Biochemist: Which surface does this nanobody cover on its target, a HicB family antitoxin of a type II toxin-antitoxin system from Actinomycetota?

The target sequence is MADLYEVLLVDAGQRWHAGWVVDDETETDVLLRHKGKVPAFASRAALEHHAQERGLELQEDLPDEIDLELGGWLPHGLPLPPTAEVSELWHLLYDDPVAGKALSGEELGEAYDDLVEEEPHWFATHGPTARQALADAVQRLRTLLDPG

The starting nanobody is EVQLVESGGGLVQPGGSLRLSCAASGFTFDVFAMAWFRQAPGKEREGVSGIKLFNGRTYYADSVKGRFTISSDNAKNTVYLQMNSLRPEDTAVYYCARVRGFLVPPLREYRVDYWGKGTLVTVSS

The predicted pose of the binder on its target:
């Protein structure tokens, strides 16, 4: 049985209700897919209706919000947003089978380790390359979003 | 090097209280979730309570809701579990855990990337 959690993707001033699928038997979590796209709804109710048609039970937990606008900001911005927001964005993107391709490679794996283990070094050692890779991954995710 | 050191376990009578501490080091504390898991003799390890450190949001297994409280002191890189109204079925080794992935409640064992060594809590007359 897979569980569905709500996540709010914020992009261009819009709050999209999307699903995060957790399958404890396979130990996998990914953004909900339908026909190769990520369904993005204007409301929780629309997401829930879609989930029920797919045999998924939407959990009642309050959703986290992930700000995709960070993708445009990251290559240029200082100071960075709180490390936790960047880390959540990276976690969302890294595990995605399409968006995560932009984050593949040993150098970016080291940048991720620096972000989560030794935050101050992120800017000194991997900042511009890793920021651009995150921006690219966000753009890949945007191409997958299927509004309503 | 990531280290998680639990303390505060011991023997307590039913109805009693105990406070566990987990001192963390070797990583940027507030970008993770932290959780307490427990393993009773002959049982699988289970999630007890978790906290997302950057926003303070807390989570509890149904079996401990209203009796246990998780908290953190981010300045000290420490997570606490206040256990009240203890019952014999709370007897277990309690483990502090660092948890990856913030989009779901942090009570799933497969999302744990570092474990403490555990501290024994015994609840008996």
């Amino acid at each position: 049985m897979a569980d569905l959690y709500e996540v709010l993707l914020v992009d261009a001033g819009q709050r999209w209700h999307a699903g995060w699928v957790v399958d404890d038997e396979t130990e996998t979590d990914v953004l909900l897919r339908h026909k190769g796209k990520v369904p993005a709804f204007a409301s929780r109710a629309a997401l829930e209706h879609h989930a029920q048609e797919r045999g998924l039970e939407l959990q009642e937990d309050l959703p986290d919000e992930i700000d995709l606008e960070l993708g445009g900001w990251l290559p240029h911005g200082l100071p960075l947003p709180p490390t936790a927001e960047v880390s959540e964005l990276w976690h969302l993107l890294y595990d995605d089978p399409v968006a995560g391709k932009a984050l593949s490679g040993e150098e970016l794996g080291e940048a991720y380790d620096d972000l989560v283990e030794e935050e101050p070094h992120w800017f000194a050692t991997h900042g511009p390359t890793a920021r651009q890779a995150l921006a690219d991954a966000v753009q890949r995710l945007r191409t997958l979003l299927d509004p309503g | 090097e990531v280290q998680l050191v639990e303390s505060g376990g011991g023997l307590v009578q039913p109805g009693g209280s105990l406070r566990l501490s987990c001192a963390a080091s070797g990583f940027t504390f507030d970008v993770f979730a932290m959780a307490w898991f427990r393993q009773a003799p002959g049982k699988e390890r289970e999630g007890v309570s978790g906290i997302k450190l950057f926003n303070g949001r807390t989570y509890y297994a149904d079996s401990v809701k209203g009796r246990f409280t998780i908290s953190s002191d981010n300045a000290k890189n420490t997570v606490y579990l206040q256990m009240n109204s203890l019952r014999p079925e709370d007897t277990a080794v309690y483990y502090c855990a660092r948890v990856r992935g913030f989009l779901v409640p942090p009570l799933r064992e497969y999302r744990v990337d570092y474990w403490g060594k555990g501290t024994l809590v015994t609840v008996s007359s």

Structural biologist: A largely acidic one. Numbering each chain sequentially, CDR3 lies across target Y5, W20, V22 and I66, flanked by carboxylates. CDR2 meets target D64 and the helix bearing A84 and E88, while CDR1 reaches T83 and V116. All structures and outcomes here are computed, not measured.

Biochemist: Binder L53, in CDR2, makes no lasting target contact. Would you expect L53P to destabilise the complex?

Structural biologist: No, the complex is likely stabilised, and this variant becomes the parent sequence. Proline makes no lasting contact either, so any benefit is probably indirect, perhaps a stiffer loop between binder K52 and F54.

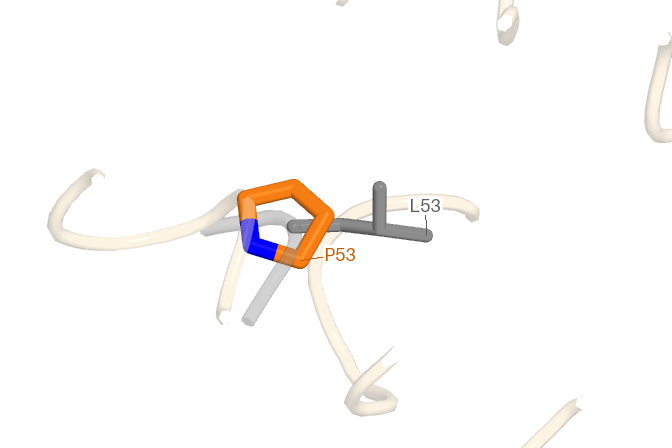
L53P, with the old side chain gray and the new orange; target residues, blue in these close-ups, are too distant to appear. Only one of the repeated predictions is pictured each time, with dashes for its possible hydrogen bonds; the text counts only contacts that most of the models share.

Biochemist: Binder Y110, in CDR3, hydrogen-bonds to target D24 and rests against D24 and E27. Does Y110T leave binding intact?

Structural biologist: Yes, predicted binding is essentially untouched, and the parent sequence stays. Threonine keeps a hydrogen bond to D24, suggesting that the ring is dispensable.

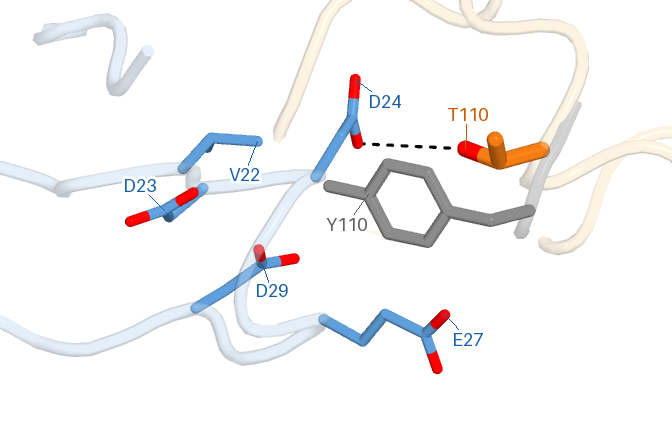
Y110T with target V22, D23, D24, E27 and D29.

Biochemist: Binder V31, in CDR1, sits against target T83 and V116. Predict the consequence of V31R for target engagement.

Structural biologist: Probably much weaker engagement, so we keep valine. Arginine hydrogen-bonds to target T83 and forms a salt bridge with E118, but leaves V116. A compact side chain may fit better here, however attractive the charge pairing looks.

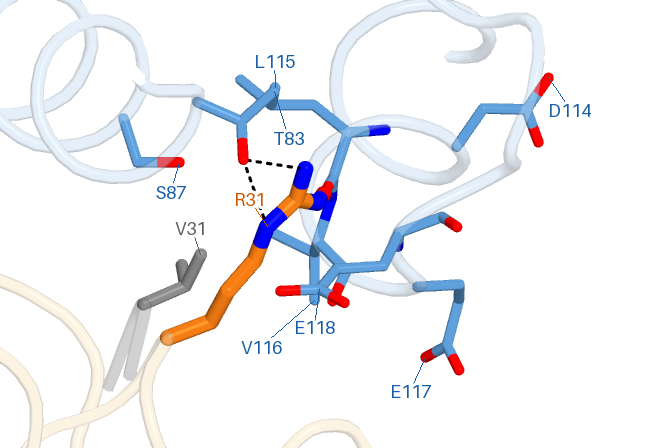
V31R with target T83, S87 and D114 through E118.

Biochemist: Binder P105, in CDR3, contacts target Y5 and D61. Is binding preserved, improved or reduced following P105F?

Structural biologist: Improved, by prediction, and P105F joins the parent sequence. Phenylalanine only grazes those residues, so its own contacts don't explain the gain. The loops may settle differently: binder K52 gains a salt bridge with target E88 and binder F32 reaches target H91, although some hydrogen bonds elsewhere disappear.

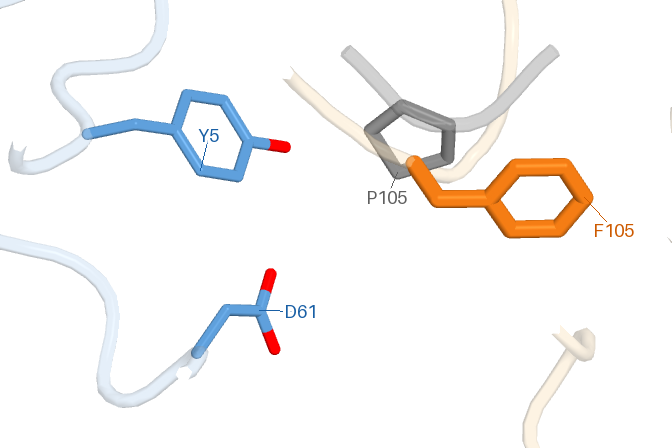
P105F with target Y5 and D61.

Biochemist: Binder V31 now touches target S87, while R100, in CDR3, lies against target H91 and pairs with D95. After V31Y/R100H, does the nanobody bind more or less avidly?

Structural biologist: Far less avidly, the models suggest, so neither is kept. Tyrosine meets target T83, and histidine has no stable partner. Bulk at 31 and the lost salt bridge could both contribute.

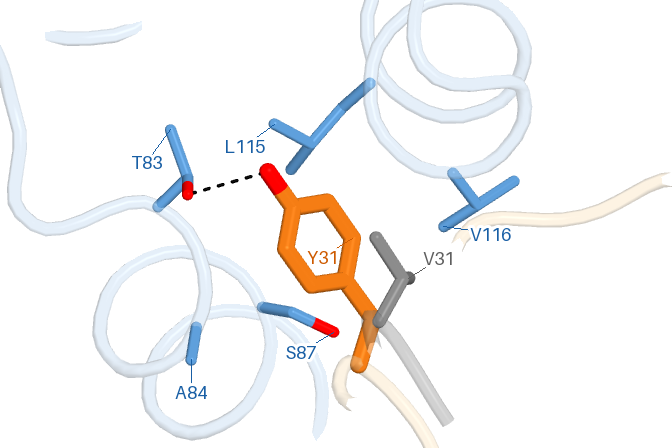
V31Y with target T83, A84, S87, L115 and V116.

Biochemist: Binder F54, in CDR2, covers target A84 and E88, and R100 still meets H91 and D95. Does F54L/R100H outperform the parent sequence?

Structural biologist: No, it is predicted to underperform and is set aside. Leucine reaches only A84, and histidine, shorter than arginine and mostly neutral, again loses both partners. R100H is common to two poorer variants, but is never seen alone.

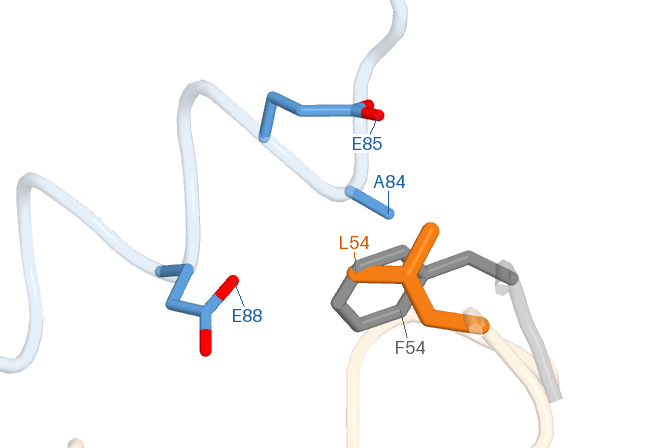
F54L with target A84, E85 and E88.

Biochemist: Binder K52, in CDR2, forms salt bridges with target D64 and E88, near F54 on A84 and E88. Would you expect K52R/F54H to destabilise the complex?

Structural biologist: Yes, it is likely destabilised, so both are dropped. Histidine keeps both contacts and hydrogen-bonds to E88, while arginine pairs with E88 alone. Lysine may be better placed to serve both carboxylates, though either substitution could be responsible.

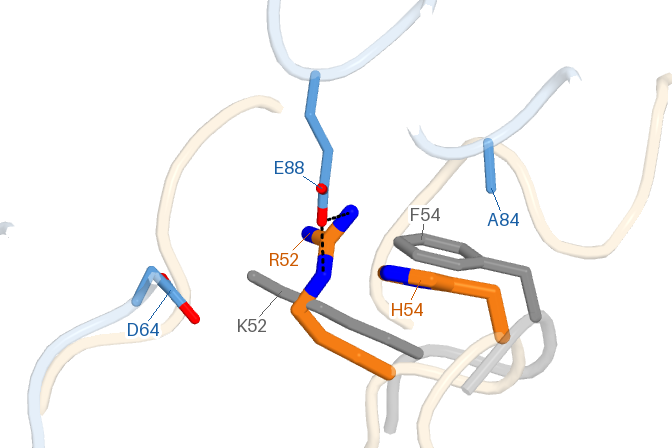
K52R/F54H with target D64, A84 and E88.

Biochemist: Binder F102, in CDR3, lightly brushes target D64, E88 and L92. Does F102M leave binding intact?

Structural biologist: No, it impairs predicted binding, and phenylalanine stays. Methionine settles against target V7, W20 and D64, while binder L103 loses W20, D64 and I66. The flexible chain may be taking its neighbour's place rather than adding to the interface.

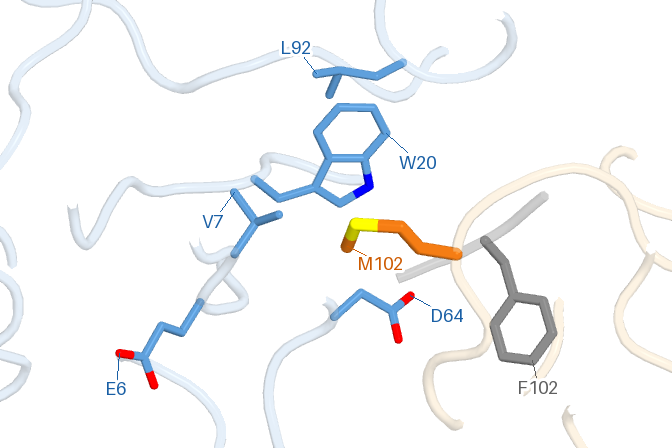
F102M with target E6, V7, W20, D64 and L92.

Biochemist: Binder R111, in CDR3, forms a salt bridge with target D29. What should R111N do to engagement?

Structural biologist: Probably weaken it, so arginine remains. Asparagine still hydrogen-bonds to D29, but a neutral amide is presumably a poorer match for this acidic patch.

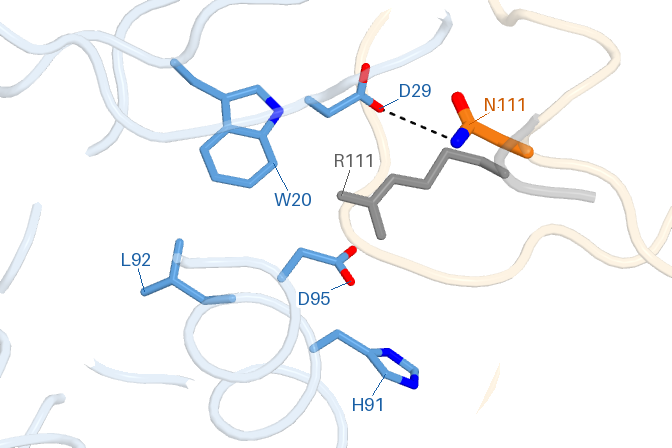
R111N with target W20, D29, H91, L92 and D95.

Biochemist: In CDR3, binder L103 contacts target V7, W20, D64, I66 and L92, and V104 contacts Y5 and V22. Is binding preserved, improved or reduced following L103P/V104P?

Structural biologist: Improved in the models, and both enter the parent sequence. P103 retains W20 and D64, and P104 just skims D64, but binder F102 now sits firmly against target D64 and I66. Two prolines may hold the loop in a shape that seats that ring, though their contributions can't be separated.

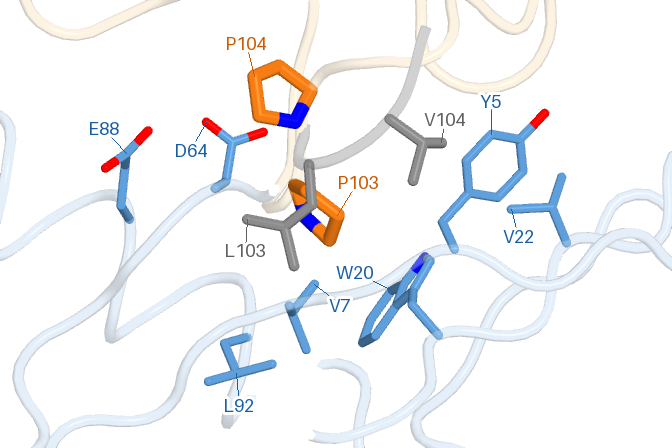
L103P/V104P with target Y5, V7, W20, V22, D64, E88 and L92.

Biochemist: Binder P106, in CDR3, lies against target Y5. After P106E, is binding more or less avid?

Structural biologist: Much less avid, by prediction, so proline stays. Glutamate still touches Y5, but binder G101 loses its backbone hydrogen bond to target H91, and binder R108 swaps target D29 for D3 and D24. A looser loop and negative charge near an acidic surface are both plausible causes.

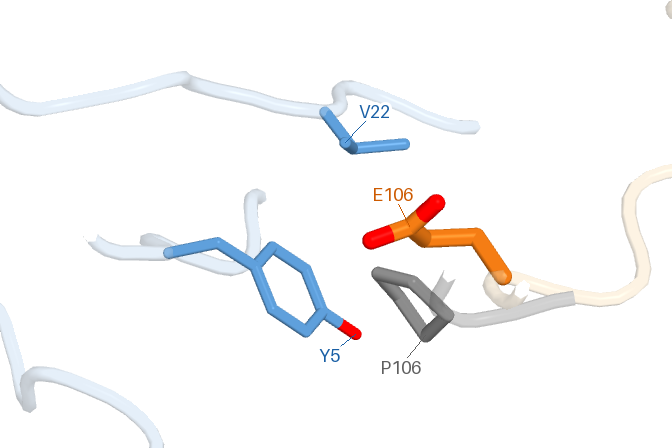
P106E with target Y5 and V22.

Biochemist: Binder F102 now nestles among target D64, I66, E88 and L92, while L107, also in CDR3, has no persistent contact. Does F102W/L107I outperform the parent sequence?

Structural biologist: No, it is expected to underperform, and neither is retained. Tryptophan loses L92, isoleucine finds no partner, and binder K52 and F54 both lose target E88. The larger ring may crowd that region, although L107I could also alter the loop.

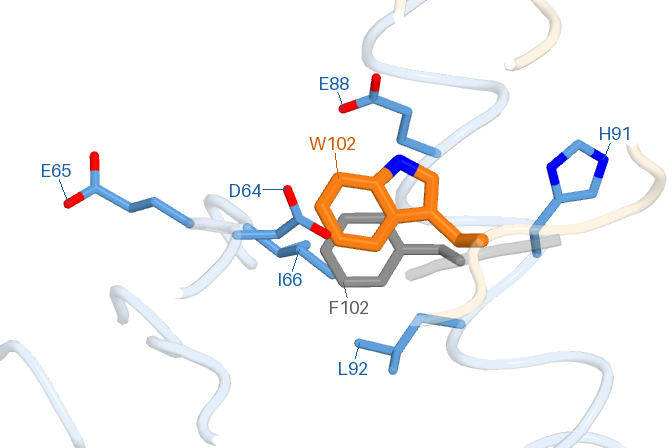
F102W with target D64, E65, I66, E88, H91 and L92.

Biochemist: Binder F105 makes only glancing contact with target D64. Would you expect F105Y to destabilise the complex?

Structural biologist: Yes, that is the prediction, so phenylalanine remains. Tyrosine leans on target Y5, while binder P106 loses Y5 and P103 loses target D64. The new contact seems to come at its neighbours' expense.

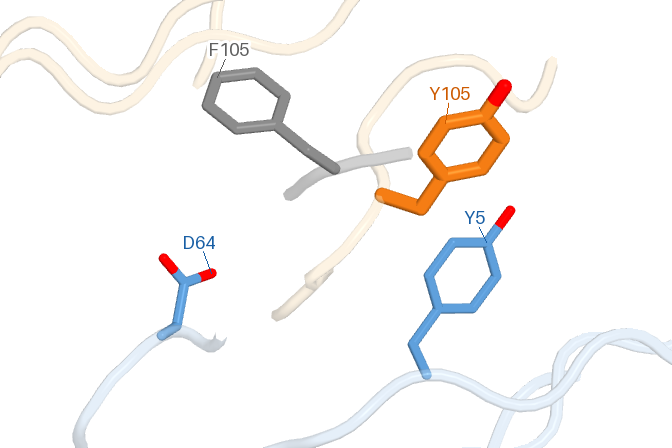
F105Y with target Y5 and D64.

Biochemist: Back at binder F102, among target D64, I66, E88 and L92, does F102Y leave binding intact?

Structural biologist: No, it severely impairs modelled binding and is discarded. Tyrosine keeps those contacts and adds target V7, W20 and H91, yet binder T28 loses its hydrogen bonds to the target V116 backbone, and binder F54 leaves target E88. Accommodating a hydroxyl in this partly nonpolar pocket may strain the wider fit.

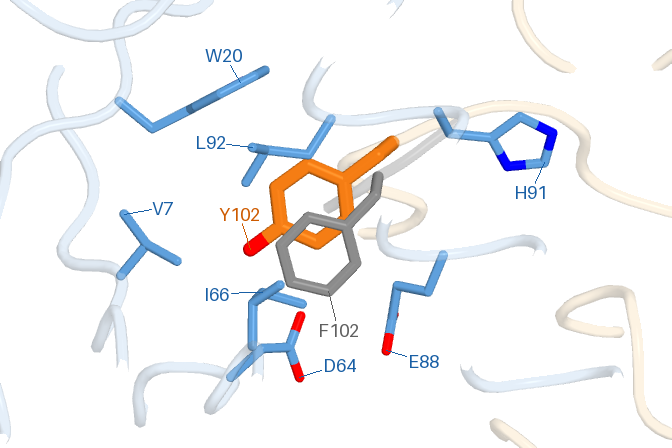
F102Y with target V7, W20, D64, I66, E88, H91 and L92.

Biochemist: Binder K52 bridges target D64 and E88, both of which also border F102's pocket. What do you predict for engagement with K52N/F102H?

Structural biologist: Probably far weaker engagement, so the parent sequence stands. Asparagine loses both salt bridges and scarcely reaches E88, the only contact histidine retains. Lost charge and lost nonpolar packing could each matter.

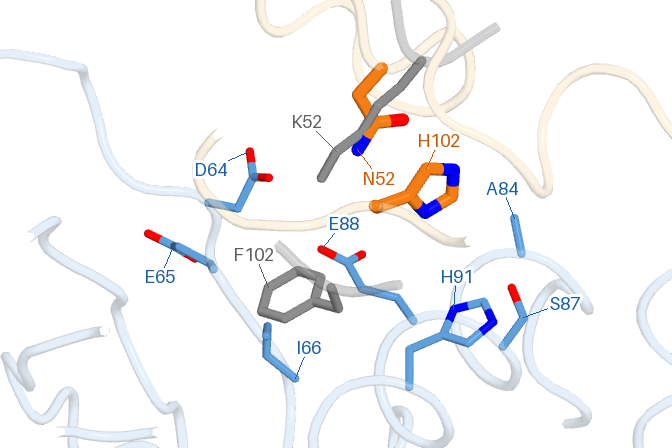
K52N/F102H with target D64, E65, I66, A84, S87, E88 and H91.

Biochemist: Binder P104 just skims target D64. Is binding preserved, improved or reduced following P104N?

Structural biologist: Sharply reduced in the prediction, so proline is kept. Asparagine hydrogen-bonds to the backbone of target E6 and D64 and touches P63, but the nanobody shifts position. Binder F102 loses target D64, and binder T28 its bonds to target V116. Proline's value probably lies in shaping the loop.

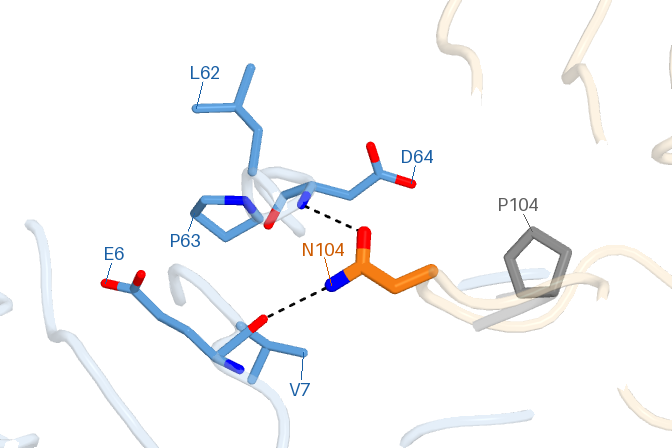
P104N with target E6, V7, L62, P63 and D64, the old binder superimposed on the new pose.

Biochemist: Take binder F102 again, against target D64, I66, E88 and L92. After F102L, is binding more or less avid?

Structural biologist: Far less avid, the models say, and it isn't carried forward. Of those partners, leucine keeps only E88. Hydrophobicity alone seems insufficient; the pocket apparently suits phenylalanine's size and flat shape.

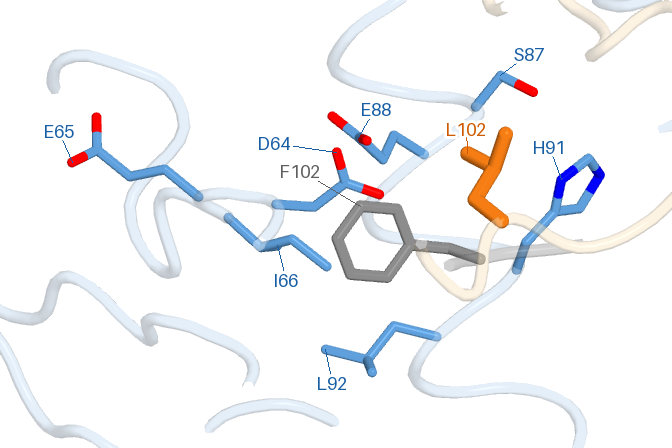
F102L with target D64, E65, I66, S87, E88, H91 and L92.

Biochemist: Binder F54 covers target A84 and E88, beside F102 in that same pocket. Does F54M/F102L outperform the parent sequence?

Structural biologist: No, it is predicted to underperform badly, and both are dropped. Methionine makes only faint contact with A84 and E88, and leucine moves to target W20 and H91. F102L alone already brings a large predicted loss, so this says little about F54M.

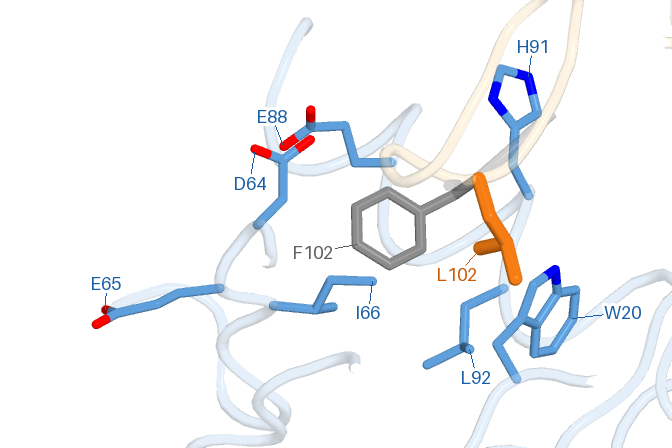
F102L, in the double variant, with target W20, D64, E65, I66, E88, H91 and L92.

Biochemist: Which design comes out best overall?

Structural biologist: The one carrying L53P/L103P/V104P/P105F. It is predicted to bind far better than the starting nanobody, with a confidently modelled interface.

Its sequence is EVQLVESGGGLVQPGGSLRLSCAASGFTFDVFAMAWFRQAPGKEREGVSGIKPFNGRTYYADSVKGRFTISSDNAKNTVYLQMNSLRPEDTAVYYCARVRGFPPFPLREYRVDYWGKGTLVTVSS

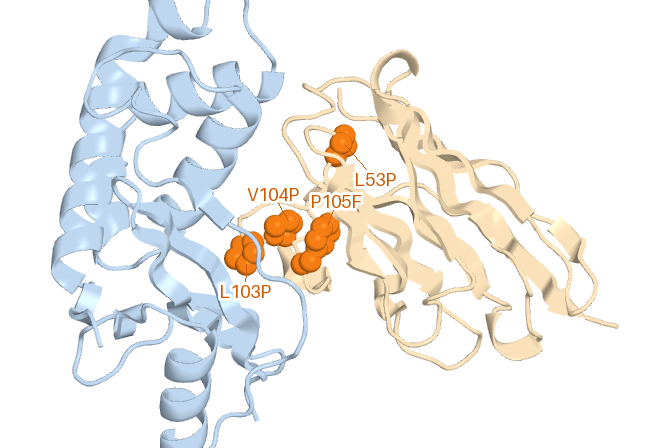
The final complex, with the target pale blue, the binder pale orange and side chains differing from the start as orange spheres.

Biochemist: So what does this target want from a binder?

Structural biologist: The predictions favor phenylalanine at binder 102, seated among target D64, I66, E88 and L92, in a proline-rich loop where P103 meets target W20 and P106 meets target Y5. Proline at binder 53 and 104 and phenylalanine at 105 are favored despite little direct contact, probably for loop shape.

Around that core, they favor positive charges facing the target's carboxylates: binder K52 at D64 and E88, R57 at D64, R108 at D29, and R111 at D29 and D95. Binder F54 covers target A84 and E88, and R100 lies against target H91, though substitutions at 52, 54 and 100 only come in pairs. Binder T28 and F32 hold the edge at target V116, while position 110 tolerated threonine in an earlier parent sequence.

They argue against bulk at binder 31, glutamate at 106, losing the charge at 111, adding a hydroxyl to either CDR3 phenylalanine, and chasing new hydrogen bonds at 104 at the cost of the overall fit.